Nanobody variants against a Lactobacillales ribosomal protein domain

The nanobody covered a patch made up of a helix, the extended loop that follows it and a neighbouring stretch near the end of the chain, where exposed hydrophobic side chains lay among charged and polar ones. This surface belonged to a ribosomal protein eL8/eL30/eS12/Gadd45 domain-containing protein from Lactobacillales.

Target sequence: MEQSKKQLNLLGIATRARKLISGEELTIKAIQRHEAKLVIVATDCSDNTKEKLLNKCTYYKVPFDSSFTSDEISIAIGKSRSICAFTEKGFADSYLKLKGTNNMR

Starting nanobody (VHH): EVQLVESGGGVVQPGGSLRLSCAASKFTFSNYWMSWVRQAPGKGPEWVSRIGFSEGTIYYADSVKGRFTISRDNSKNTLYLQMNSLRPEDTALYYCARWDQNLLEYDSSSQGTLVTVSS

A model of the two together, with the target as the first chain:
């Protein structure tokens, strides 16, 4: 619970630091250019959208996460989005470290 | 912890069929890519098939195309492998595996069920 709040806060911090990109097209381009360090896709995206993004991530060896709704992501980054990506490894690593704690059930 | 339990292995003659099942629990099955992997005696693991979040994205190793069918039932948290036209070279320990999209590796697998194809 608290770790999820910290993960959403990291999205906001990265956005203000200009280390987060958002939107499907820009995210795919960032994956292909090796700029994306972790891709985040909303849980309520369609299976087709999740599959497209995860295929790209897998090919280009970029971590992928789907843990938050579009509303949660949008509130965190300050614009209506269901797909985004960290472009700095430090933010991506911090996010995944928090997720590991949340996933211990 | 994540649990994957497979069933359906056994001894079958060449040309026969078997259906493997893999029951998943303690994670959200529909959010994960799943694979079948096999390991023949004295050999390393060989990837057999992968299925995405739905049956719209399915891949097979060349050695099993046209003979094996992967499927999933997300309402039952179950992964399947229908194996037809079995050959002696299909003899192996078969297990299912969950793809960890954060780490880009398989992070959980079942113990495996032995499939023996011999006359």
């Amino acid at each position: 619970m608290e770790q999820s709040k910290k993960q959403l806060n990291l999205l906001g911090i990265a956005t203000r630091a200009r280390k987060l990109i958002s939107g499907e097209e820009l995210t795919i381009k960032a994956i292909q250019r090796h700029e994306a360090k972790l891709v985040i896709v909303a849980t309520d995206c369609s299976d087709n959208t999740k599959e497209k993004l995860l295929n790209k991530c897998t090919y280009y060896k970029v971590p992928f996460d789907s843990s938050f709704t579009s509303d949660e992501i949008s509130i965190a980054i300050g614009k209506s989005r269901s797909i985004c990506a960290f472009t700095e490894k430090g933010f991506a690593d911090s996010y995944l470290k928090l997720k590991g704690t949340n996933n211990m059930r | 912890e994540v649990q994957l339990v497979e069933s359906g292995g056994g001894v079958v003659q060449p040309g026969g069929s078997l259906r493997l099942s893999c029951a998943a629990s303690k994670f959200t099955f529909s959010n994960y890519w799943m694979s079948w992997v096999r390991q023949a005696p004295g050999k390393g693991p060989e990837w057999v098939s992968r299925i995405g979040f739905s049956e719209g994205t399915i891949y097979y190793a060349d050695s099993v195309k046209g003979r094996f069918t992967i499927s999933r039932d997300n309402s039952k948290n179950t992964l399947y492998l229908q194996m037809n036209s079995l050959r002696p070279e299909d003899t192996a320990l078969y297990y299912c595996a969950r793809w960890d999209q954060n780490l880009l590796e398989y992070d959980s697998s079942s113990q495996g069920t032995l499939v023996t194809v011999s006359s």

Residues are numbered sequentially along each chain, without an antibody numbering scheme. All structures and binding effects here were computed, and would take experiments to confirm.

At the start, the binder's W33 in CDR1 and F53 and T57 in CDR2 rested on the target helix around E51 and L54. From CDR3, Q101, N102 and L104 lay along the target loop around F64. Each mutant was made from and compared with the baseline, meaning the best design up to that point.

W33I ranked worse than the starting design. The tryptophan had hydrogen-bonded to target E51 and lain across E51, L54, N55 and T58, whereas the isoleucine mutant could not be placed reliably. A short branched side chain probably could not replace the broad indole face and its NH donor.

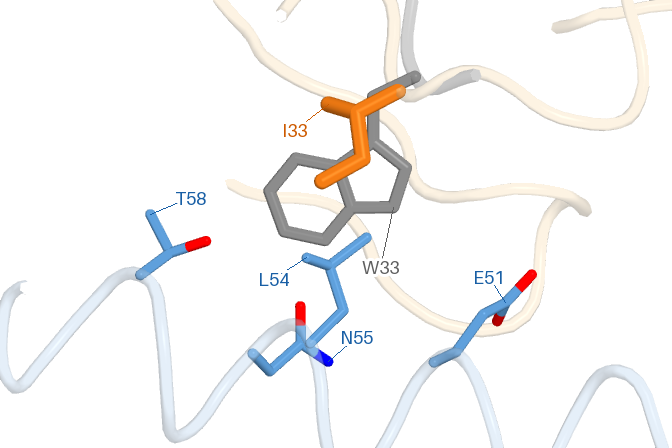
W33I beside target E51, L54, N55 and T58, with the old side chain in gray, the new one in orange and target residues in blue. These views use one predicted model apiece and draw its polar contacts as dashes; the text follows the consensus of the predictions, so the two can differ.

With F53S, in CDR2, the modelled interaction got much weaker. Phenylalanine had packed against target K50, E51 and L54 and made a backbone hydrogen bond to E51. Serine gave no dependable pose, plausibly because it offers little to cover the leucine and the aliphatic stems of the charged residues.

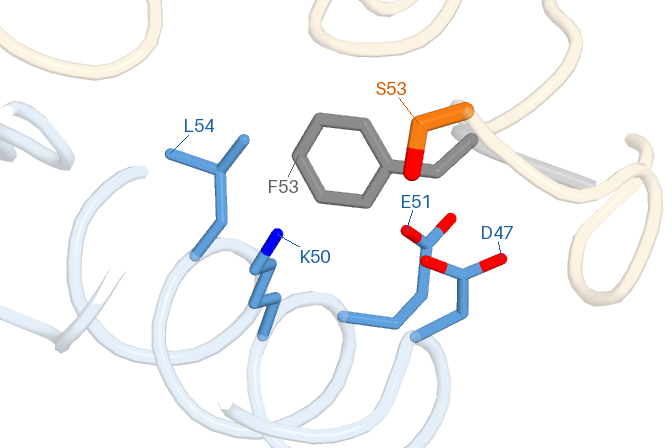
F53S laid onto the baseline pose, with target D47, K50, E51 and L54.

F53Y also ranked far worse. Although the ring was kept, no convincing arrangement of the complex emerged. The added hydroxyl may have been too long or too polar for the place phenylalanine had occupied on the helix.

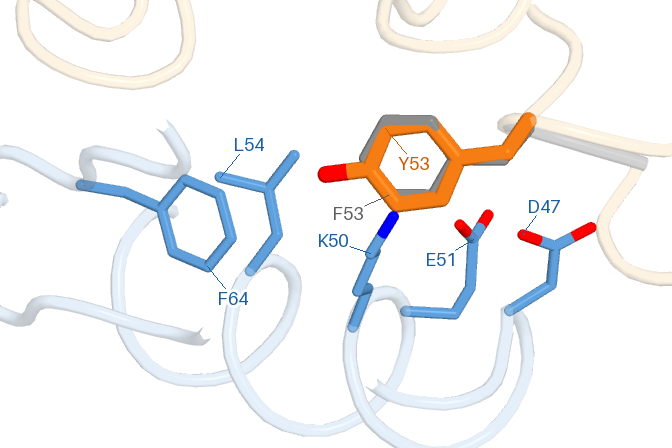
F53Y superimposed on the baseline pose, near target K50, E51, L54 and F64.

Q101P, in CDR3, made the modelled interaction much stronger and became the baseline. Proline kept glutamine's packing on target L54 and F64 and the main-chain hydrogen bond with F64, and it also reached M104 in the target's C-terminal tail. Elsewhere, binder N31 and Y32 gained hydrogen bonds to the backbone of target R105 and M104, respectively, and binder R98 gained one to target N103. The compact, nonpolar ring probably stiffened CDR3 and gave the tail a surface to settle against.

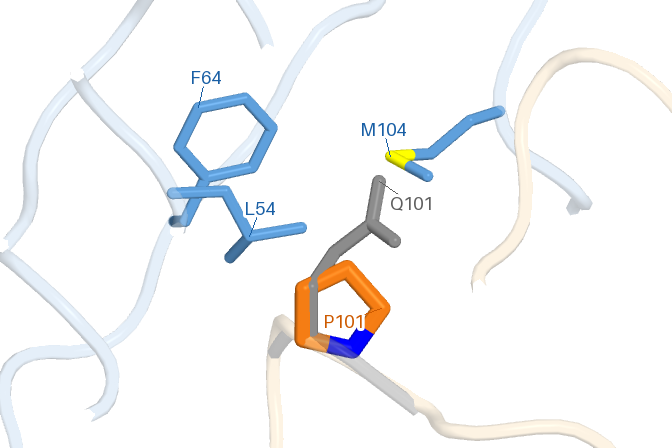
Q101P with target L54, F64 and M104.

The paired edits P101N and N102I ranked worse than this new baseline. Asparagine at 101 held on to target L54 and F64 but lost M104, and binder N31 and Y32 let go of the tail. Isoleucine at 102 packed on target D65, L96 and K99, but lacked asparagine's hydrogen bonds to D65 and the F64 backbone. Either edit could have been responsible.

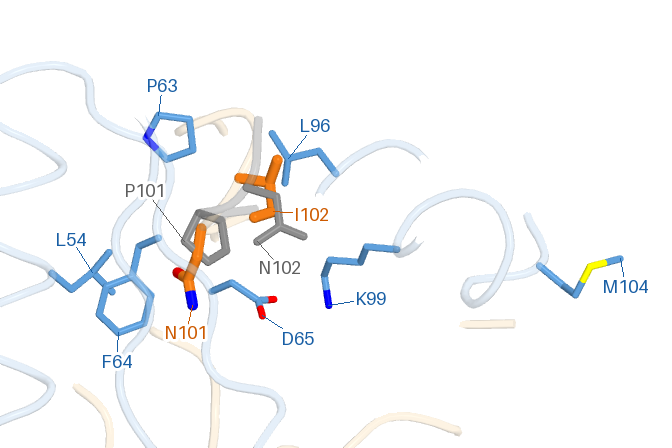
P101N and N102I among target L54, F64, D65, L96, K99 and M104.

When K26L and T28V were made together in CDR1, the modelled interaction got weaker. The lysine had only brushed target N103, and the threonine M104 and R105, while neither replacement kept a lasting contact. The tail bonds from binder N31 and Y32 disappeared too, suggesting that one or both of these polar residues had helped align CDR1 with the tail.

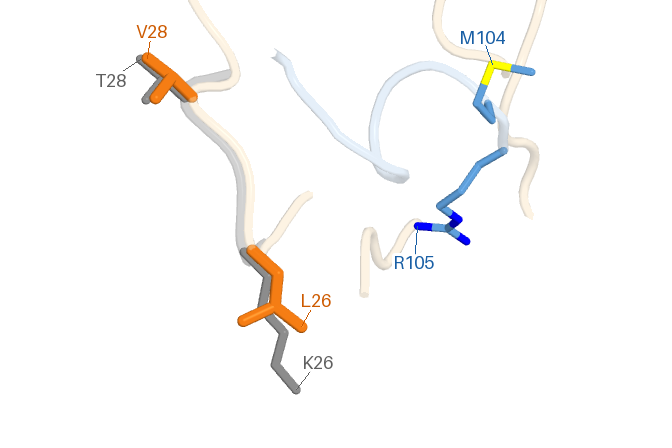
K26L and T28V near target M104 and R105.

W33V ranked far worse. In place of tryptophan's bond to target E51 and its packing along the helix, there was no reliable binding mode. Valine is smaller still than isoleucine, so the larger drop fitted a need for broad coverage here.

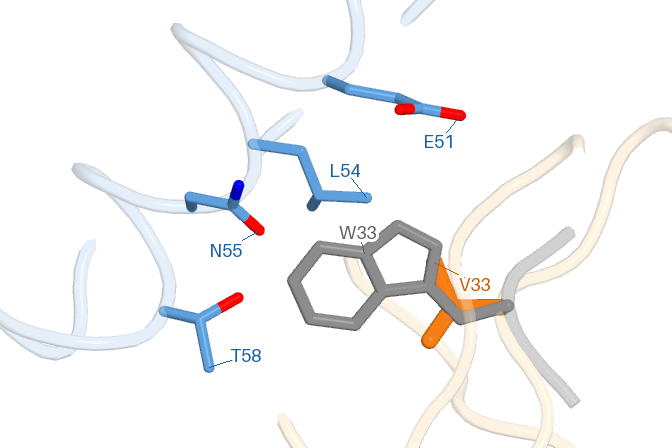
W33V opposite target E51, L54, N55 and T58.

The CDR1 edit N31W weakened the modelled interaction. Asparagine had hydrogen-bonded to the backbone of target R105, but tryptophan found no stable partner. Target M104 also lost its bond from binder Y32 and its packing with P101. A small polar group seemed to suit the chain end better than a large ring.

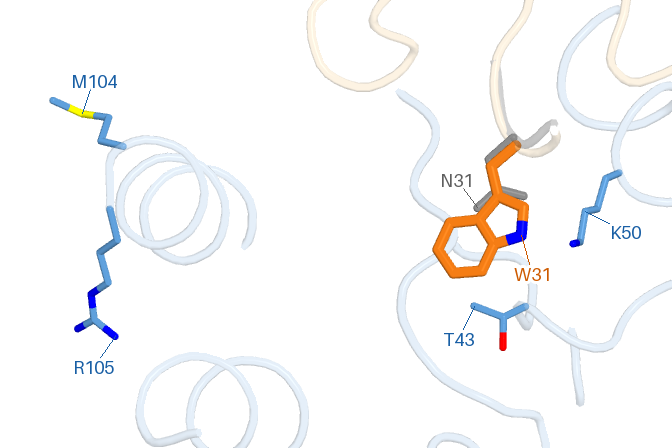
N31W with target T43, K50, M104 and R105.

The W33Y mutant ranked worse. Tyrosine still lay on target E51, L54 and N55, but no longer reached T58 and hydrogen-bonded to N55 instead of E51. In CDR2, binder S54 gained a backbone bond to target E51, and T57 traded packing on E51 for a bond to N55. These additions apparently did not offset the losses, which included binder N31's bond and Y32's packing at the tail.

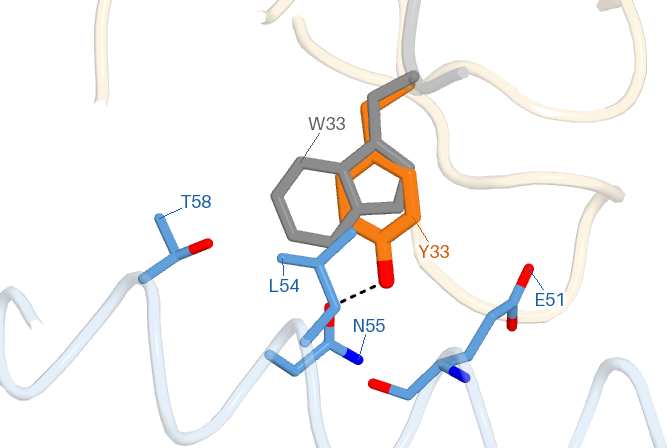
W33Y alongside target E51, L54, N55 and T58.

Combining P101Q with N102I gave a weaker modelled interaction. The restored glutamine lost target M104, while isoleucine stayed against target L96 and K99 without the hydrogen bonds to F64 and D65. The binder shifted, and its N31 and Y32 came off the tail. This agreed with the earlier benefit of proline, although the isoleucine's own effect remained unclear.

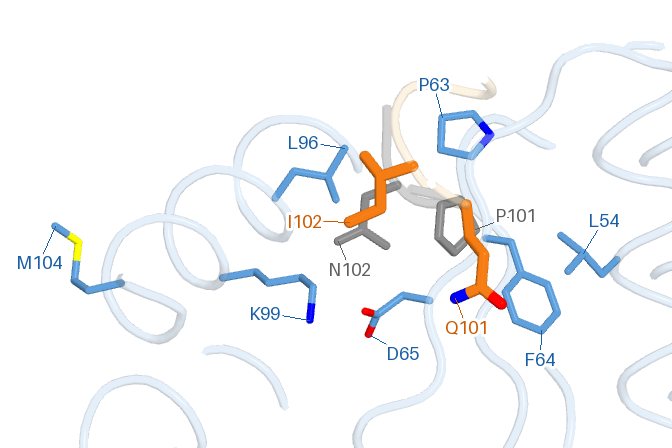
P101Q and N102I with target L54, F64, D65, L96, K99 and M104.

Y32W, in CDR1, ranked far worse. Tyrosine had both packed on target M104 and bonded to its backbone, whereas tryptophan only grazed it. Binder R98 lost its bond to target N103, and P101 its packing on target L54 and M104, so the bulkier ring may have disturbed the seating of CDR3 as well.

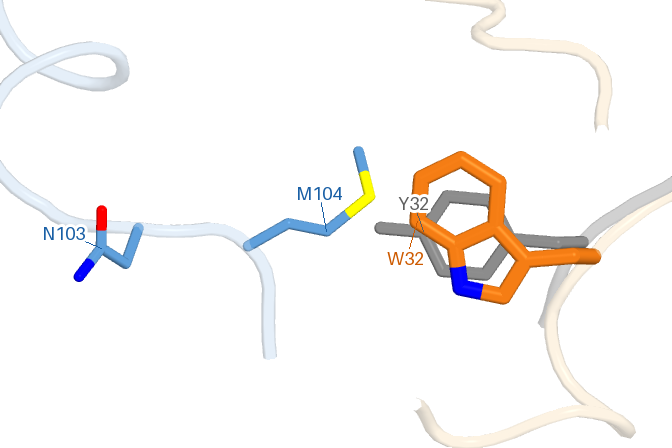
Y32W next to target N103 and M104.

With N31L and F53H together, the modelled interaction became much weaker. The mutant had no trustworthy pose. Leucine lacks the amide suited to bonding with the backbone of target R105, and histidine put a more polar ring where phenylalanine had met target K50, E51 and L54. Both were plausible costs, but they could not be separated.

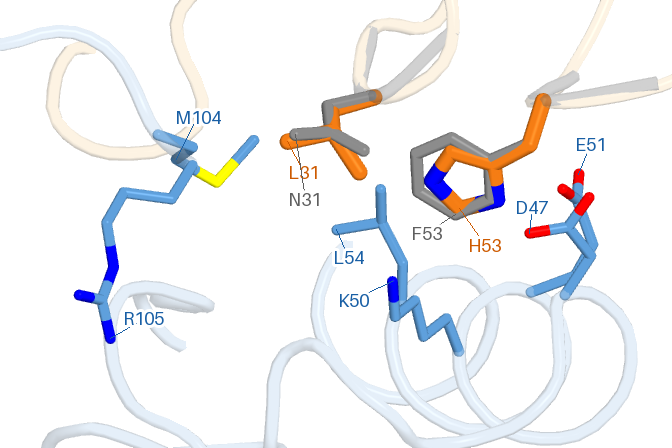
N31L and F53H laid onto the baseline pose, with target K50, E51, L54, M104 and R105.

Y32I ranked far worse than the baseline. Where tyrosine had held target M104, the isoleucine mutant could not be positioned with confidence. Losing the ring and hydroxyl together presumably removed both the reach and the polar group needed at the tail.

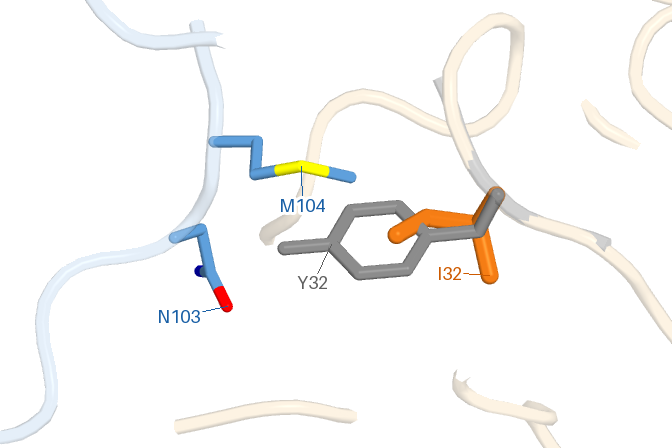
Y32I overlaid on the baseline pose, beside target N103 and M104.

Y32M paired with N102P greatly weakened the modelled interaction. Again the placement was uncertain. Methionine has no hydroxyl for the backbone of target M104, and proline has neither a side-chain amide nor a backbone NH to offer target F64 and D65. The damage could have come from either edit or both.

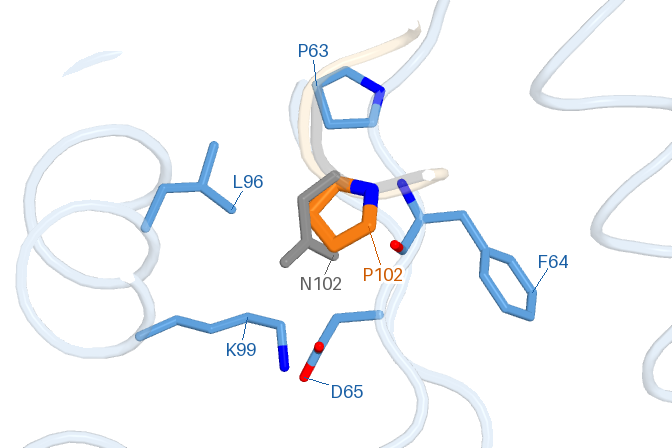
The N102P edit of this pair, with target P63, F64, D65, L96 and K99.

The CDR1 mutant F27H ranked far worse. Phenylalanine had made only a glancing contact with target N103 and histidine made no persistent one, a difference too small to explain the drop. However, the binder moved, bringing its S54 onto target D47 and taking N31 and Y32 off the tail. A phenylalanine here commonly packs inward to support CDR1, so the effect was probably on loop shape.

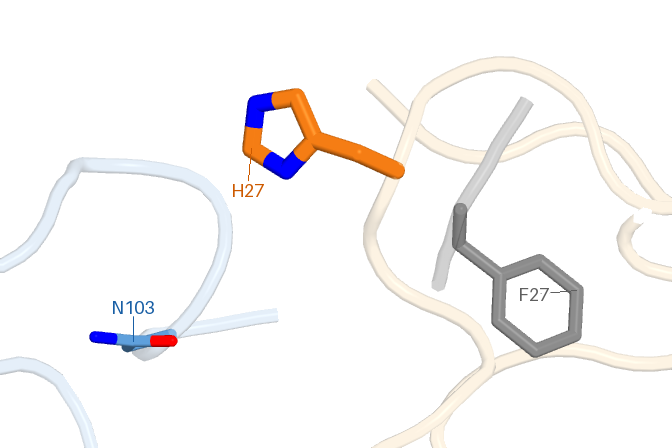
F27H near target N103.

The modelled interaction got weaker with Y32F. Without the hydroxyl, the residue lost its bond to the backbone of target M104 and no longer stayed against that residue. The bonds from binder N31 to target R105 and from R98 to target N103 went as well. The hydroxyl thus appeared to help secure the wider network around the tail.

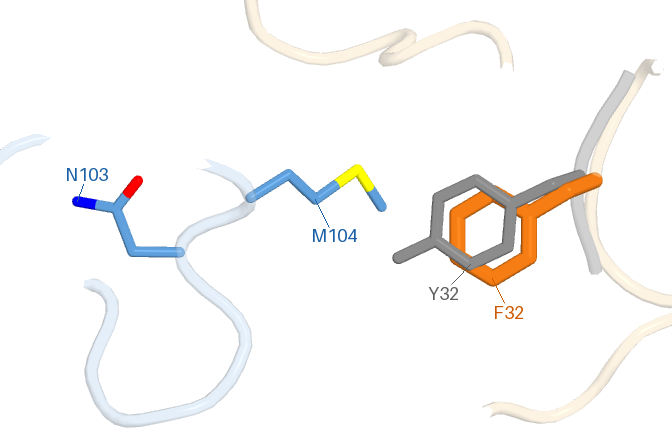
Y32F with target N103 and M104.

D100N, in CDR3, ranked better and joined Q101P in the baseline. Neither aspartate nor asparagine touched the target consistently in this comparison, so direct contacts did not explain the gain. Removing a negative charge while keeping nearly the same shape may have favored the loop's conformation or lowered the cost of shedding water.

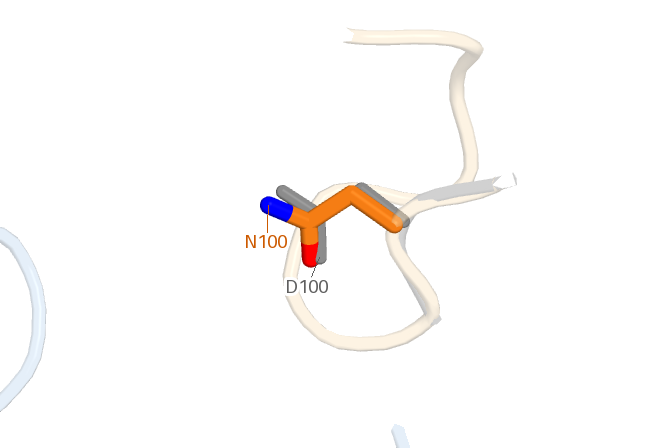
D100N, with no target residue close enough to be drawn.

L104F, further along CDR3, left the modelled interaction much weaker. Phenylalanine packed on target K61, V62 and P63, just as leucine had. But binder P101 and N102 both lost their main-chain hydrogen bonds with target F64, and P101 came away from target L54. The larger side chain probably levered CDR3 out of its backbone pairing.

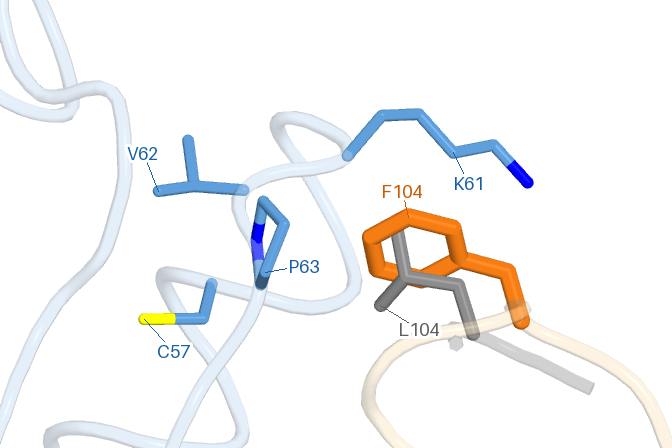
L104F against target C57, K61, V62 and P63.

F53L and I58T, made together in CDR2, ranked better, and both were carried forward. Leucine kept the packing on target K50 and L54 and the backbone bond to E51, though it no longer packed on E51. Binder position 58 had no regular target contact before or after. Binder W99 gained packing on target T58, while binder T57 lost its contacts with target E51. A smaller side chain that was still hydrophobic may have let the binder settle differently, but neither edit was tested alone.

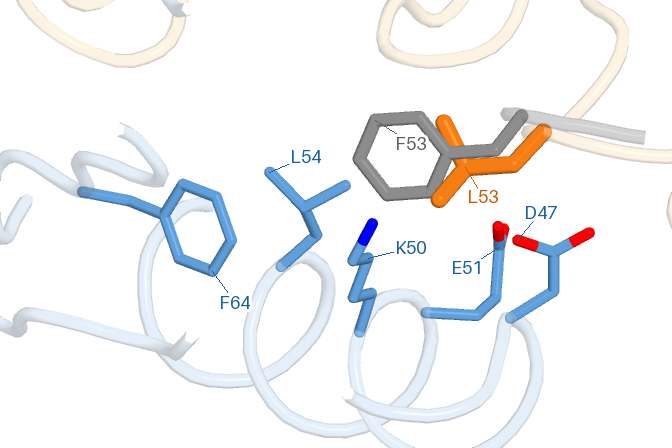
The F53L edit of this pair, with target D47, K50, E51, L54 and F64.

The best design overall carried F53L, I58T, D100N and Q101P. It ranked far better than the start and had a confidently predicted interface, in which binder N100 also hydrogen-bonded to the backbone of target N102.

Final nanobody: EVQLVESGGGVVQPGGSLRLSCAASKFTFSNYWMSWVRQAPGKGPEWVSRIGLSEGTTYYADSVKGRFTISRDNSKNTLYLQMNSLRPEDTALYYCARWNPNLLEYDSSSQGTLVTVSS

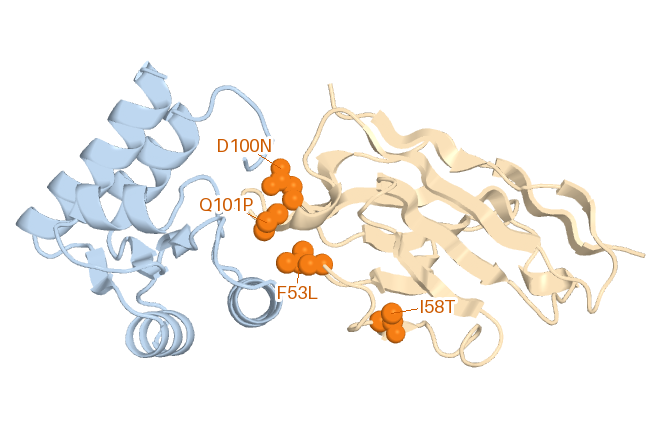
The whole final complex, with the target in pale blue, the binder in pale orange and the side chains that differ from the start as orange spheres.

Taken together, the predictions favored a binder that held the target's helix, loop and tail at once. On the helix they favored tryptophan at binder position 33, for broad packing and a bond to target E51, and a nonpolar side chain at 53, either phenylalanine or leucine accompanied by I58T. Along the loop they favored binder P101 and N102 paired with the backbone of target F64, flanked by a neutral asparagine at 100 and leucine at 104. The tail was best served by hydrogen bonds from binder N31, Y32 and R98, with K26, F27 and T28 left in place. The changes to avoid were smaller side chains at 33, polar ones at 53, extra bulk at 31 or 104, any of the tested replacements for Y32, and edits that loosened the tail or the backbone pairing with target F64.